# Side-chain changes in a nanobody modelled against a MafI family immunity protein

The target was a MafI family immunity protein from Streptomycetaceae.

Target sequence: MARPCSPPCREIVSMPAAYPSLTRALAEALVDVLWFIDGCEDEQMDPDDAVKVLEGVAYIVSNLSREQRDEFLDLLGTMAREEADPSRRAFLEEFPDDFGLVEDAV

Starting nanobody, numbered sequentially along the chain: QVQLVESGGGMVQPGGSLRLSCAASGFFIRLYNLSWVRRAPGKGPEWVSTISRHNGDTNYADSVKGRFTISRDNAKNTLYLQMNSLKPEDTALYYCAAGRSRDGSDHWGQGTQVTVSS

Co-folded model of the target and the binder:
């Protein structure tokens, strides 16, 4: 007996607007995944697994070129300005410091 | 080369203040629960304070509540402990620690000595 996927498959939103770019869409998806994992309590997700995933992304992000970093920073800023949810907006605003997009990162 | 390095300890008179720093390298402190723990002479470890990894909630031992403030600066990868109204019983070796789970610590510093004497 096959189980449905978990988390459940998301219902496709029938909104008329597409994302402004593929890069914006992928950044939105990445942030949603990271925000979910970061917010998991120890009972929801093994903290060793959660930290492993978050650190893996932080290492990739911290090794972006200067041009790539500047592009991502601009994108995150735009996403934060448009974000209605205060919790997600805070996550977006703190992301550069938290995930190594600043020059003095780890 | 995961490392935690405490600094800012020293000798101070009762009622004085100190600010401890804990500089981390080799990992991002934002992703860990961060704690201060102290060991007084001849005693076992005593938990002092913790700051939660994801939302920054802080908790304190009753003995320091209202006098000590834990904080972090993720851009500098540094944890802090502001200690005010120091008492002789605060004399201890102060360690910072980082743990993935709320219940454990994966990384420890070597400690910085705080001495509060009359």
């Amino acid at each position: 007996m096959a189980r449905p996927c978990s988390p459940p498959c998301r219902e496709i939103v029938s909104m008329p607007a597409a994302y402004p770019s593929l890069t914006r869409a992928l950044a939105e998806a990445l942030v949603d995944v990271l925000w979910f994992i970061d917010g998991c309590e120890d009972e929801q997700m093994d903290p060793d697994d959660a930290v492993k995933v978050l650190e893996g992304v932080a290492y990739i992000v911290s090794n972006l070129s200067r041009e790539q970093r500047d592009e991502f920073l601009d994108l995150l800023g735009t996403m934060a300005r448009e974000e209605a949810d205060p919790s997600r907006r805070a996550f977006l605003e703190e992301f550069p410091d938290d995930f190594g997009l600043v020059e003095d990162a780890v | 080369q995961v490392q935690l390095v405490e600094s800012g300890g020293g000798m101070v008179q009762p009622g004085g203040s100190l600010r401890l720093s804990c500089a981390a390298s080799g990992f991002f402190i934002r992703l860990y629960n961060l704690s201060w723990v102290r060991r007084a002479p001849g005693k076992g470890p005593e938990w002092v304070s913790t700051i939660s990894r994801h939302n920054g909630d802080t908790n304190y031992a009753d003995s320091v509540k209202g006098r000590f403030t834990i904080s972090r600066d993720n851009a500098k990868n540094t944890l802090y402990l502001q200690m005010n109204s120091l008492k002789p019983e605060d004399t201890a070796l102060y360690y910072c620690a980082a743990g993935r789970s709320r219940d454990g610590s994966d990384h420890w510093g070597q400690g910085t000595q705080v001495t509060v004497s009359s």

Nothing was measured experimentally; all structures and binding effects were computed.

## CDR1 and the target helices

The change Y32H was made in the binder's CDR1, and predicted binding declined. In the starting design, which served as the parent, Tyr32 lay against target Val51 and Glu55 and hydrogen-bonded to the latter. The mutant could not be placed reliably on the target, but the shorter histidine may have been unable to reproduce these contacts.

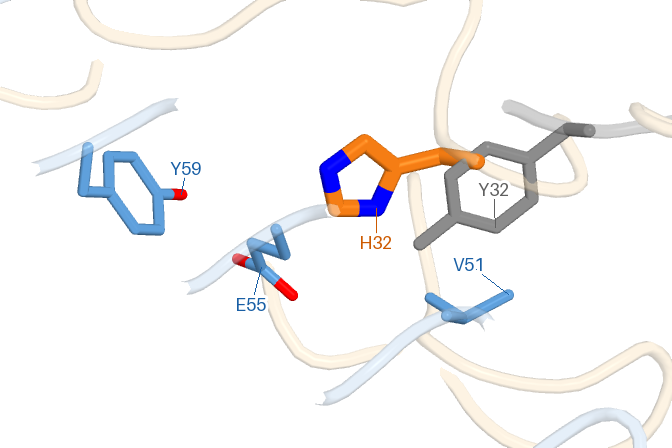
Y32H near target Val51, Glu55 and Tyr59, with the old side chain in gray, the new one in orange and target residues in blue. In every panel, a dashed line is a polar contact in that particular model; a bond that most other predictions lack is treated as absent in the text.

In the R30K/Y32F mutant, the modelled interaction was weakened. The parent's Arg30 formed salt bridges with target Asp38 and Asp98. Lysine lacks arginine's broad guanidinium group, and phenylalanine lacks tyrosine's hydroxyl. Either loss could have mattered, and the mutant gave no dependable bound structure.

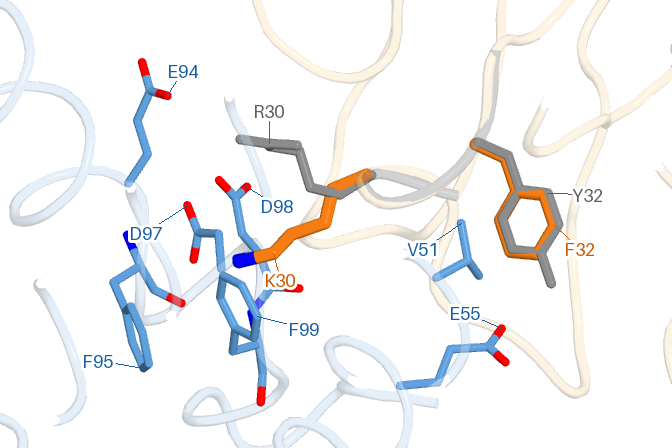
R30K and Y32F laid onto the parent's pose, near target Val51, Glu55, Asp97 and Asp98.

## The CDR2 edge

Carrying H54K, the binder was predicted to bind less well than the parent. Its His54 had only grazed target Asp38 and Glu41. A lysine might seem suited to these acidic neighbours, but the mutant's placement was uncertain, and the contacts did not explain the decline.

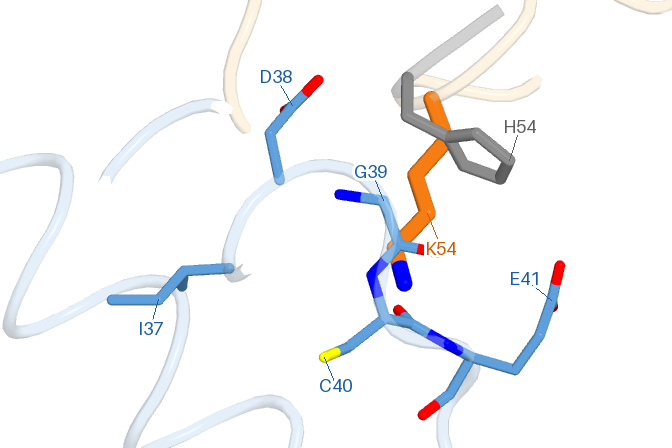
H54K laid onto the parent's pose, near target Asp38, Cys40 and Glu41.

The change R53M led to a decline in computed binding. Binder Arg53 had made marginal contact with target Asp38, Cys40, Ala50 and Leu54. No reliable complex emerged with methionine, although removing a positive charge near an acidic surface was a plausible cost.

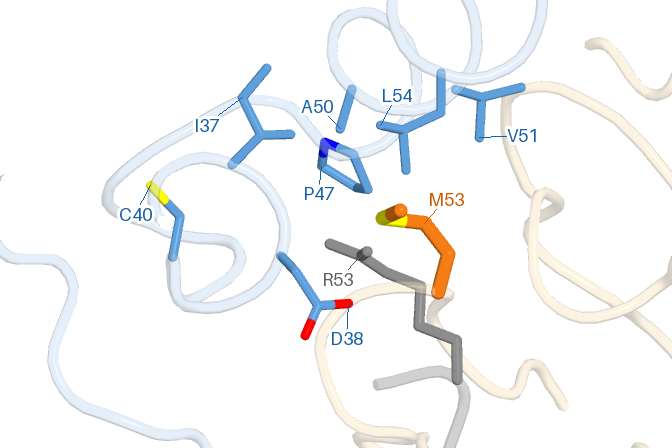
R53M near target Asp38, Cys40, Ala50 and Leu54.

## CDR3 and the start of CDR1

In the R102P mutant, the predicted interaction was weakened. Arg102, in the parent's CDR3, formed salt bridges with Glu41 and Glu43 in a target loop and a backbone hydrogen bond to the intervening Asp42. Proline removes both the charge and the backbone NH, and it restricts loop geometry. Any of these could have contributed, as the mutant's binding mode was unresolved.

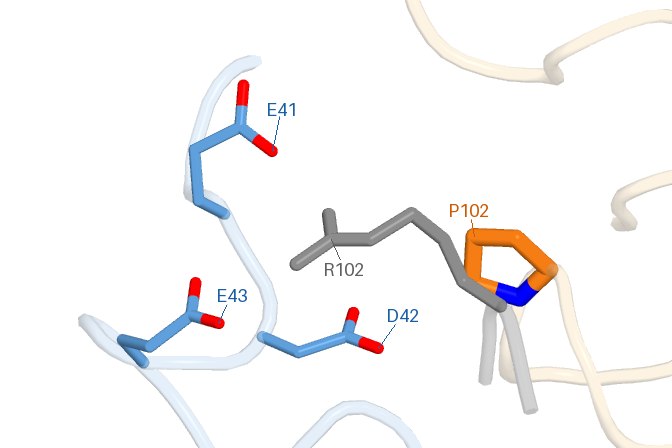
R102P laid onto the parent's pose, near target Glu41, Asp42 and Glu43.

With G26V in CDR1, the binder was impaired in modelled binding. Its Gly26 had no persistent target contact, and the mutant could not be positioned with confidence, so contacts offered no explanation. Glycine may have allowed a loop conformation unfavorable for valine.

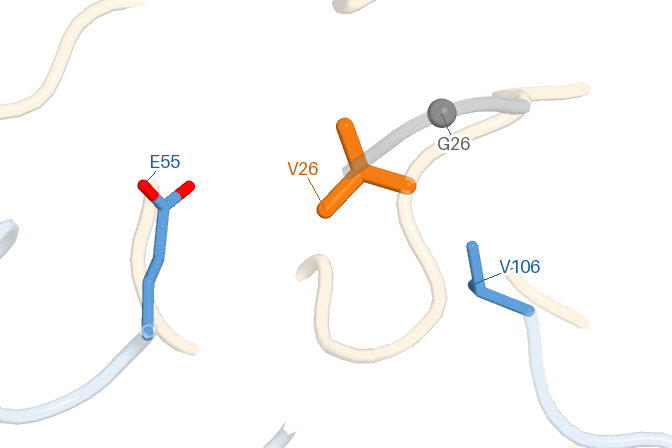
G26V laid onto the parent's pose, with target Glu55 and Val106.

The change R102H was made in CDR3, and predicted binding fell. Histidine is shorter than arginine and mostly neutral, so it probably could not replace the salt bridges to target Glu41 and Glu43. Its own contacts could not be established.

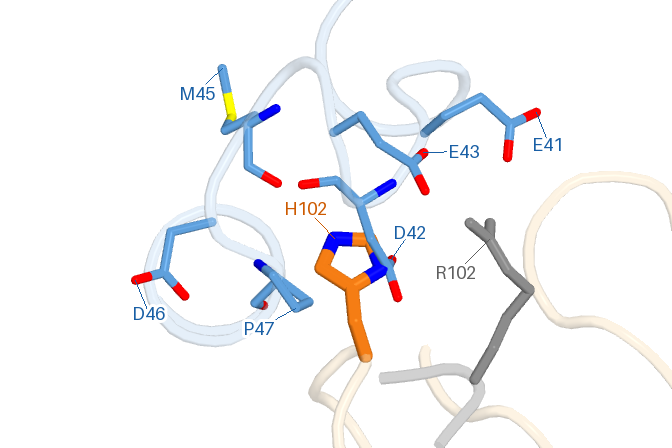
R102H laid onto the parent's pose, near target Glu41, Asp42, Glu43 and Asp46.

In the R102N mutant, the computed interaction was also weakened, again without a well-defined complex. Asparagine can donate hydrogen bonds but offers no charge to the target's acidic loop. All three replacements thus suggested a need for a long, positive side chain here, and the starting design remained the parent.

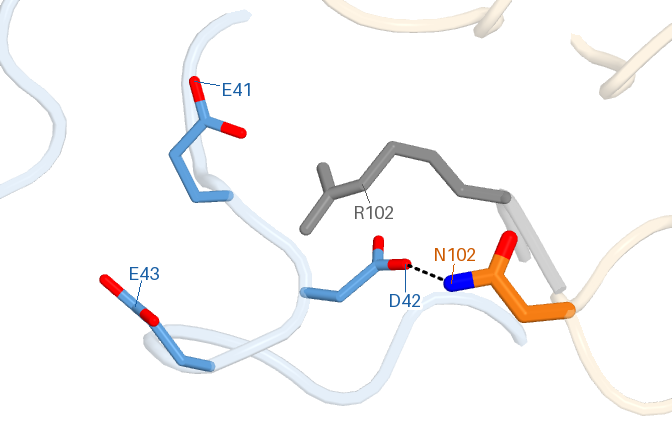
R102N near target Glu41, Asp42 and Glu43.

Carrying R100V in CDR3, the binder improved in predicted binding and became the new parent. Val100 rested against target Pro47, Asp48 and Val51, as arginine had. Elsewhere, binder Arg53 gained a salt bridge to target Asp42 and contact with Val51, while binder His54 gained a hydrogen bond to the backbone of target Cys40. Binder Ser101 lost its packing against target Pro47, and binder Arg102 its backbone hydrogen bond to Asp42. A compact hydrophobic residue may have suited the target's proline and valine better, letting CDR2 settle closer.

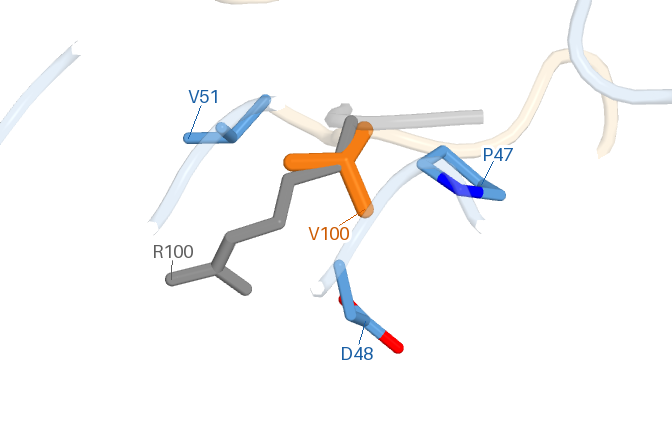
R100V near target Pro47, Asp48 and Val51.

## CDR1 position 31

The change L31F produced a large improvement in predicted binding and was carried forward. Binder Leu31 had touched target Leu54 and Glu55, whereas Phe31 also reached Val51 and Phe99. In addition, binder Phe28 gained a backbone hydrogen bond to target Glu55, and binder Arg53 met target Pro47. The broad aromatic ring probably filled the hydrophobic space between the target helices more completely.

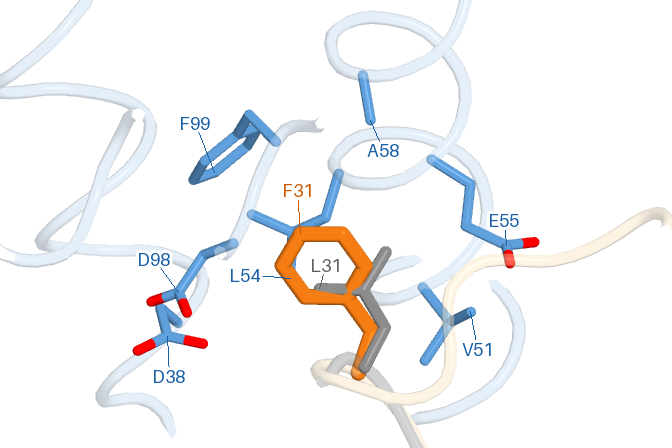
L31F near target Val51, Leu54, Glu55 and Phe99.

In the F31Q mutant, the modelled interaction was greatly weakened relative to this new parent. No trustworthy bound arrangement was obtained. A polar amide was presumably a poor substitute for the ring among target Val51, Leu54 and Phe99, whose side chains offer it no hydrogen-bond partners.

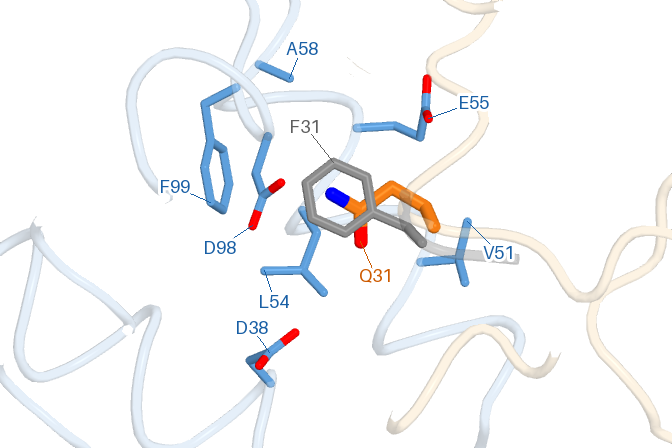
F31Q near target Val51, Leu54, Glu55 and Phe99.

Carrying F31M, the binder was expected to bind less well than the parent. Methionine reached the same target residues, Val51, Leu54, Glu55 and Phe99, so their identity did not explain the difference. A flexible chain may have packed less snugly than a rigid ring, while its hydrophobicity could explain why it cost less than glutamine. The parent kept Phe31.

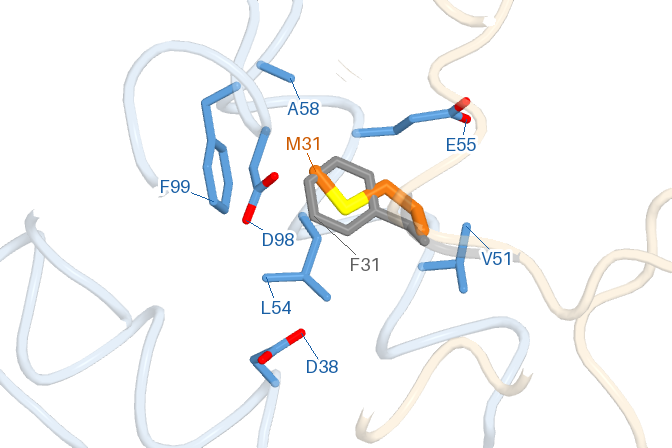
F31M near target Val51, Leu54, Glu55 and Phe99.

## Around the hydrophobic patch

The changes S101R and S105V were made together in CDR3, and predicted binding improved; both passed into the parent. Binder Ser101 had only brushed target Asp42, whereas Arg101 formed salt bridges with target Asp46 and Asp48 and lay against Pro47. Binder position 105 made no lasting target contact as either serine or valine. The new charge pairs offered a plausible explanation, but neither change was tested alone.

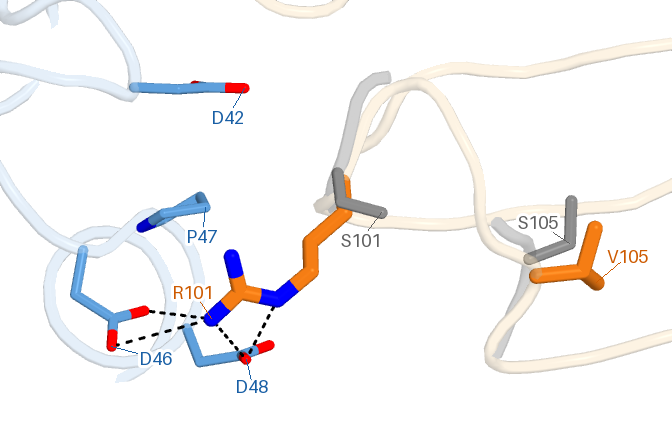
S101R and S105V, with target Asp42, Asp46, Pro47 and Asp48.

In the R30F mutant, the computed interaction was weakened. The new CDR1 ring still touched target Asp98, but the salt bridges to Asp38 and Asp98 were gone. Binder Phe28 gained contact with target Glu55 and Gly100, and binder Phe31 with target Ala58. This extra packing apparently did not compensate for the lost charge pairing.

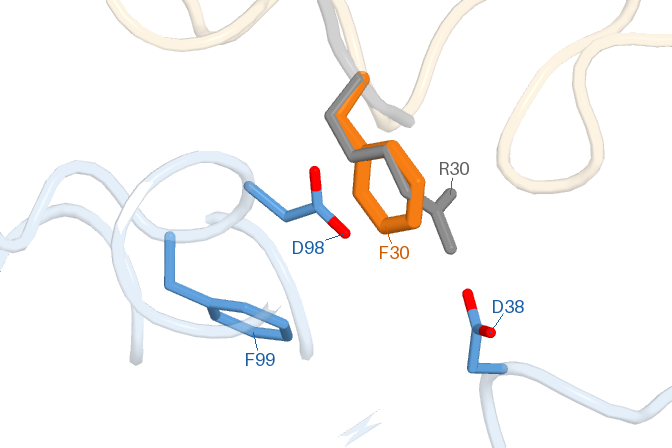
R30F near target Asp38, Asp98 and Phe99.

Carrying F28W and F31V in CDR1, the binder was severely impaired in predicted binding. The parent's Phe28 lay along target Ala58, Tyr59 and Ser62 and made a backbone hydrogen bond to Glu55. Of these partners, Trp28 kept only Ala58, adding target Phe99. Binder Val31 retained target Val51, Leu54 and Glu55 but no longer reached Phe99. An underfilled hydrophobic patch would fit the other results at position 31, although the two changes could not be separated.

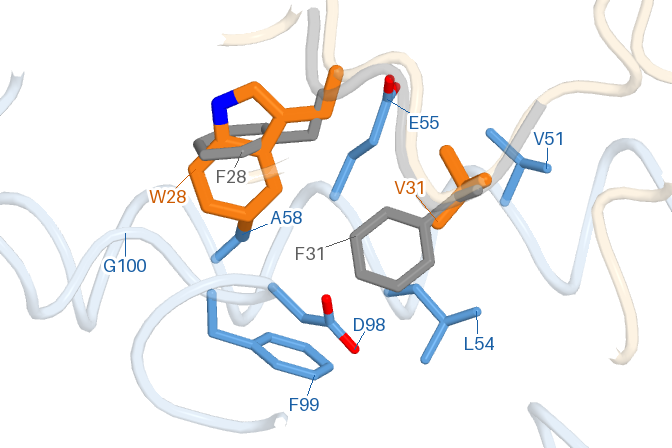
F28W and F31V near target Val51, Leu54, Glu55, Ala58 and Phe99.

The changes F28L and H54K were combined, and the modelled outcome was a decline in binding. Binder Leu28 kept the backbone hydrogen bond to target Glu55 but exchanged Ala58, Tyr59 and Ser62 for Phe99 and Val106. In CDR2, His54 had touched target Glu41 and hydrogen-bonded to Asp42; Lys54 instead formed a salt bridge with Asp42 and a hydrogen bond to the Cys40 backbone. H54K alone had been unfavorable in the starting design, so the decline could not be assigned simply to the lost ring at position 28.

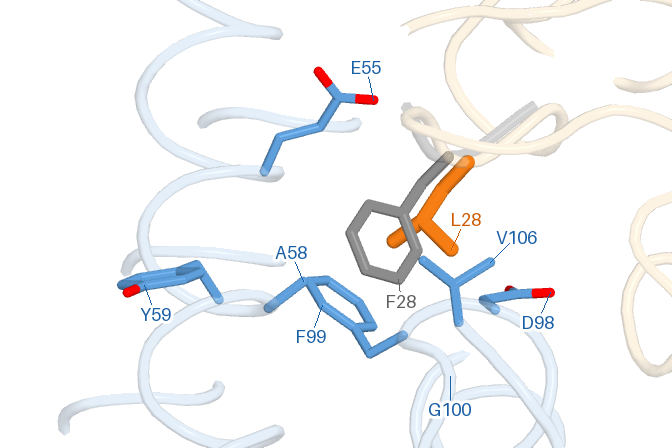
F28L near target Glu55, Ala58, Tyr59, Phe99 and Val106.

## The interface as a whole

The best design carried L31F, R100V, S101R and S105V. It was predicted to bind far better than the starting nanobody, and its interface was modelled with confidence.

Final sequence: QVQLVESGGGMVQPGGSLRLSCAASGFFIRFYNLSWVRRAPGKGPEWVSTISRHNGDTNYADSVKGRFTISRDNAKNTLYLQMNSLKPEDTALYYCAAGVRRDGVDHWGQGTQVTVSS

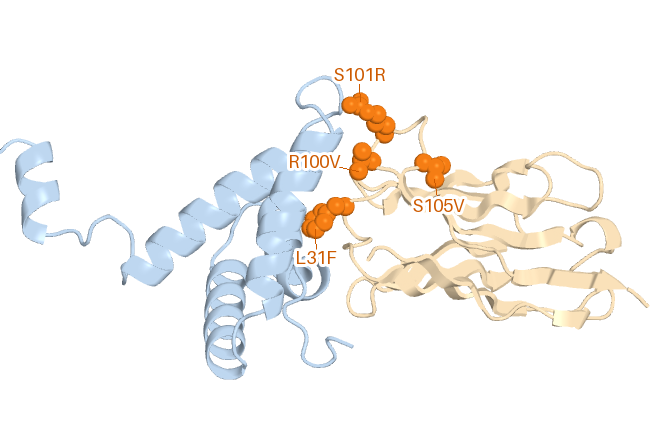
The final complex, with the target in pale blue, the binder in pale orange and side chains that differ from the start as orange spheres.

The predictions favored a binder with a hydrophobic center flanked by arginines. The clearest preference was for phenylalanine at binder position 31, against target Val51, Leu54 and Phe99. Nearby, they favored a compact Val100 against target Pro47 and Val51, and Tyr32 hydrogen-bonded to target Glu55. Binder Phe28 covered target Ala58, Tyr59 and Ser62, although its replacements were tested only alongside other changes.

Around this center, the favored design paired binder Arg30 with target Asp38 and Asp98, binder Arg53 and Arg102 with target Asp42, and binder Arg101, introduced together with Val105, with target Asp46 and Asp48. The predictions argued against smaller or polar residues at binder position 31, removing the charge at 30, 53 or 102, histidine at 32 and valine at 26. Positive charge was not favored everywhere on this acidic target: valine outperformed arginine at binder position 100, and histidine outperformed lysine at 54.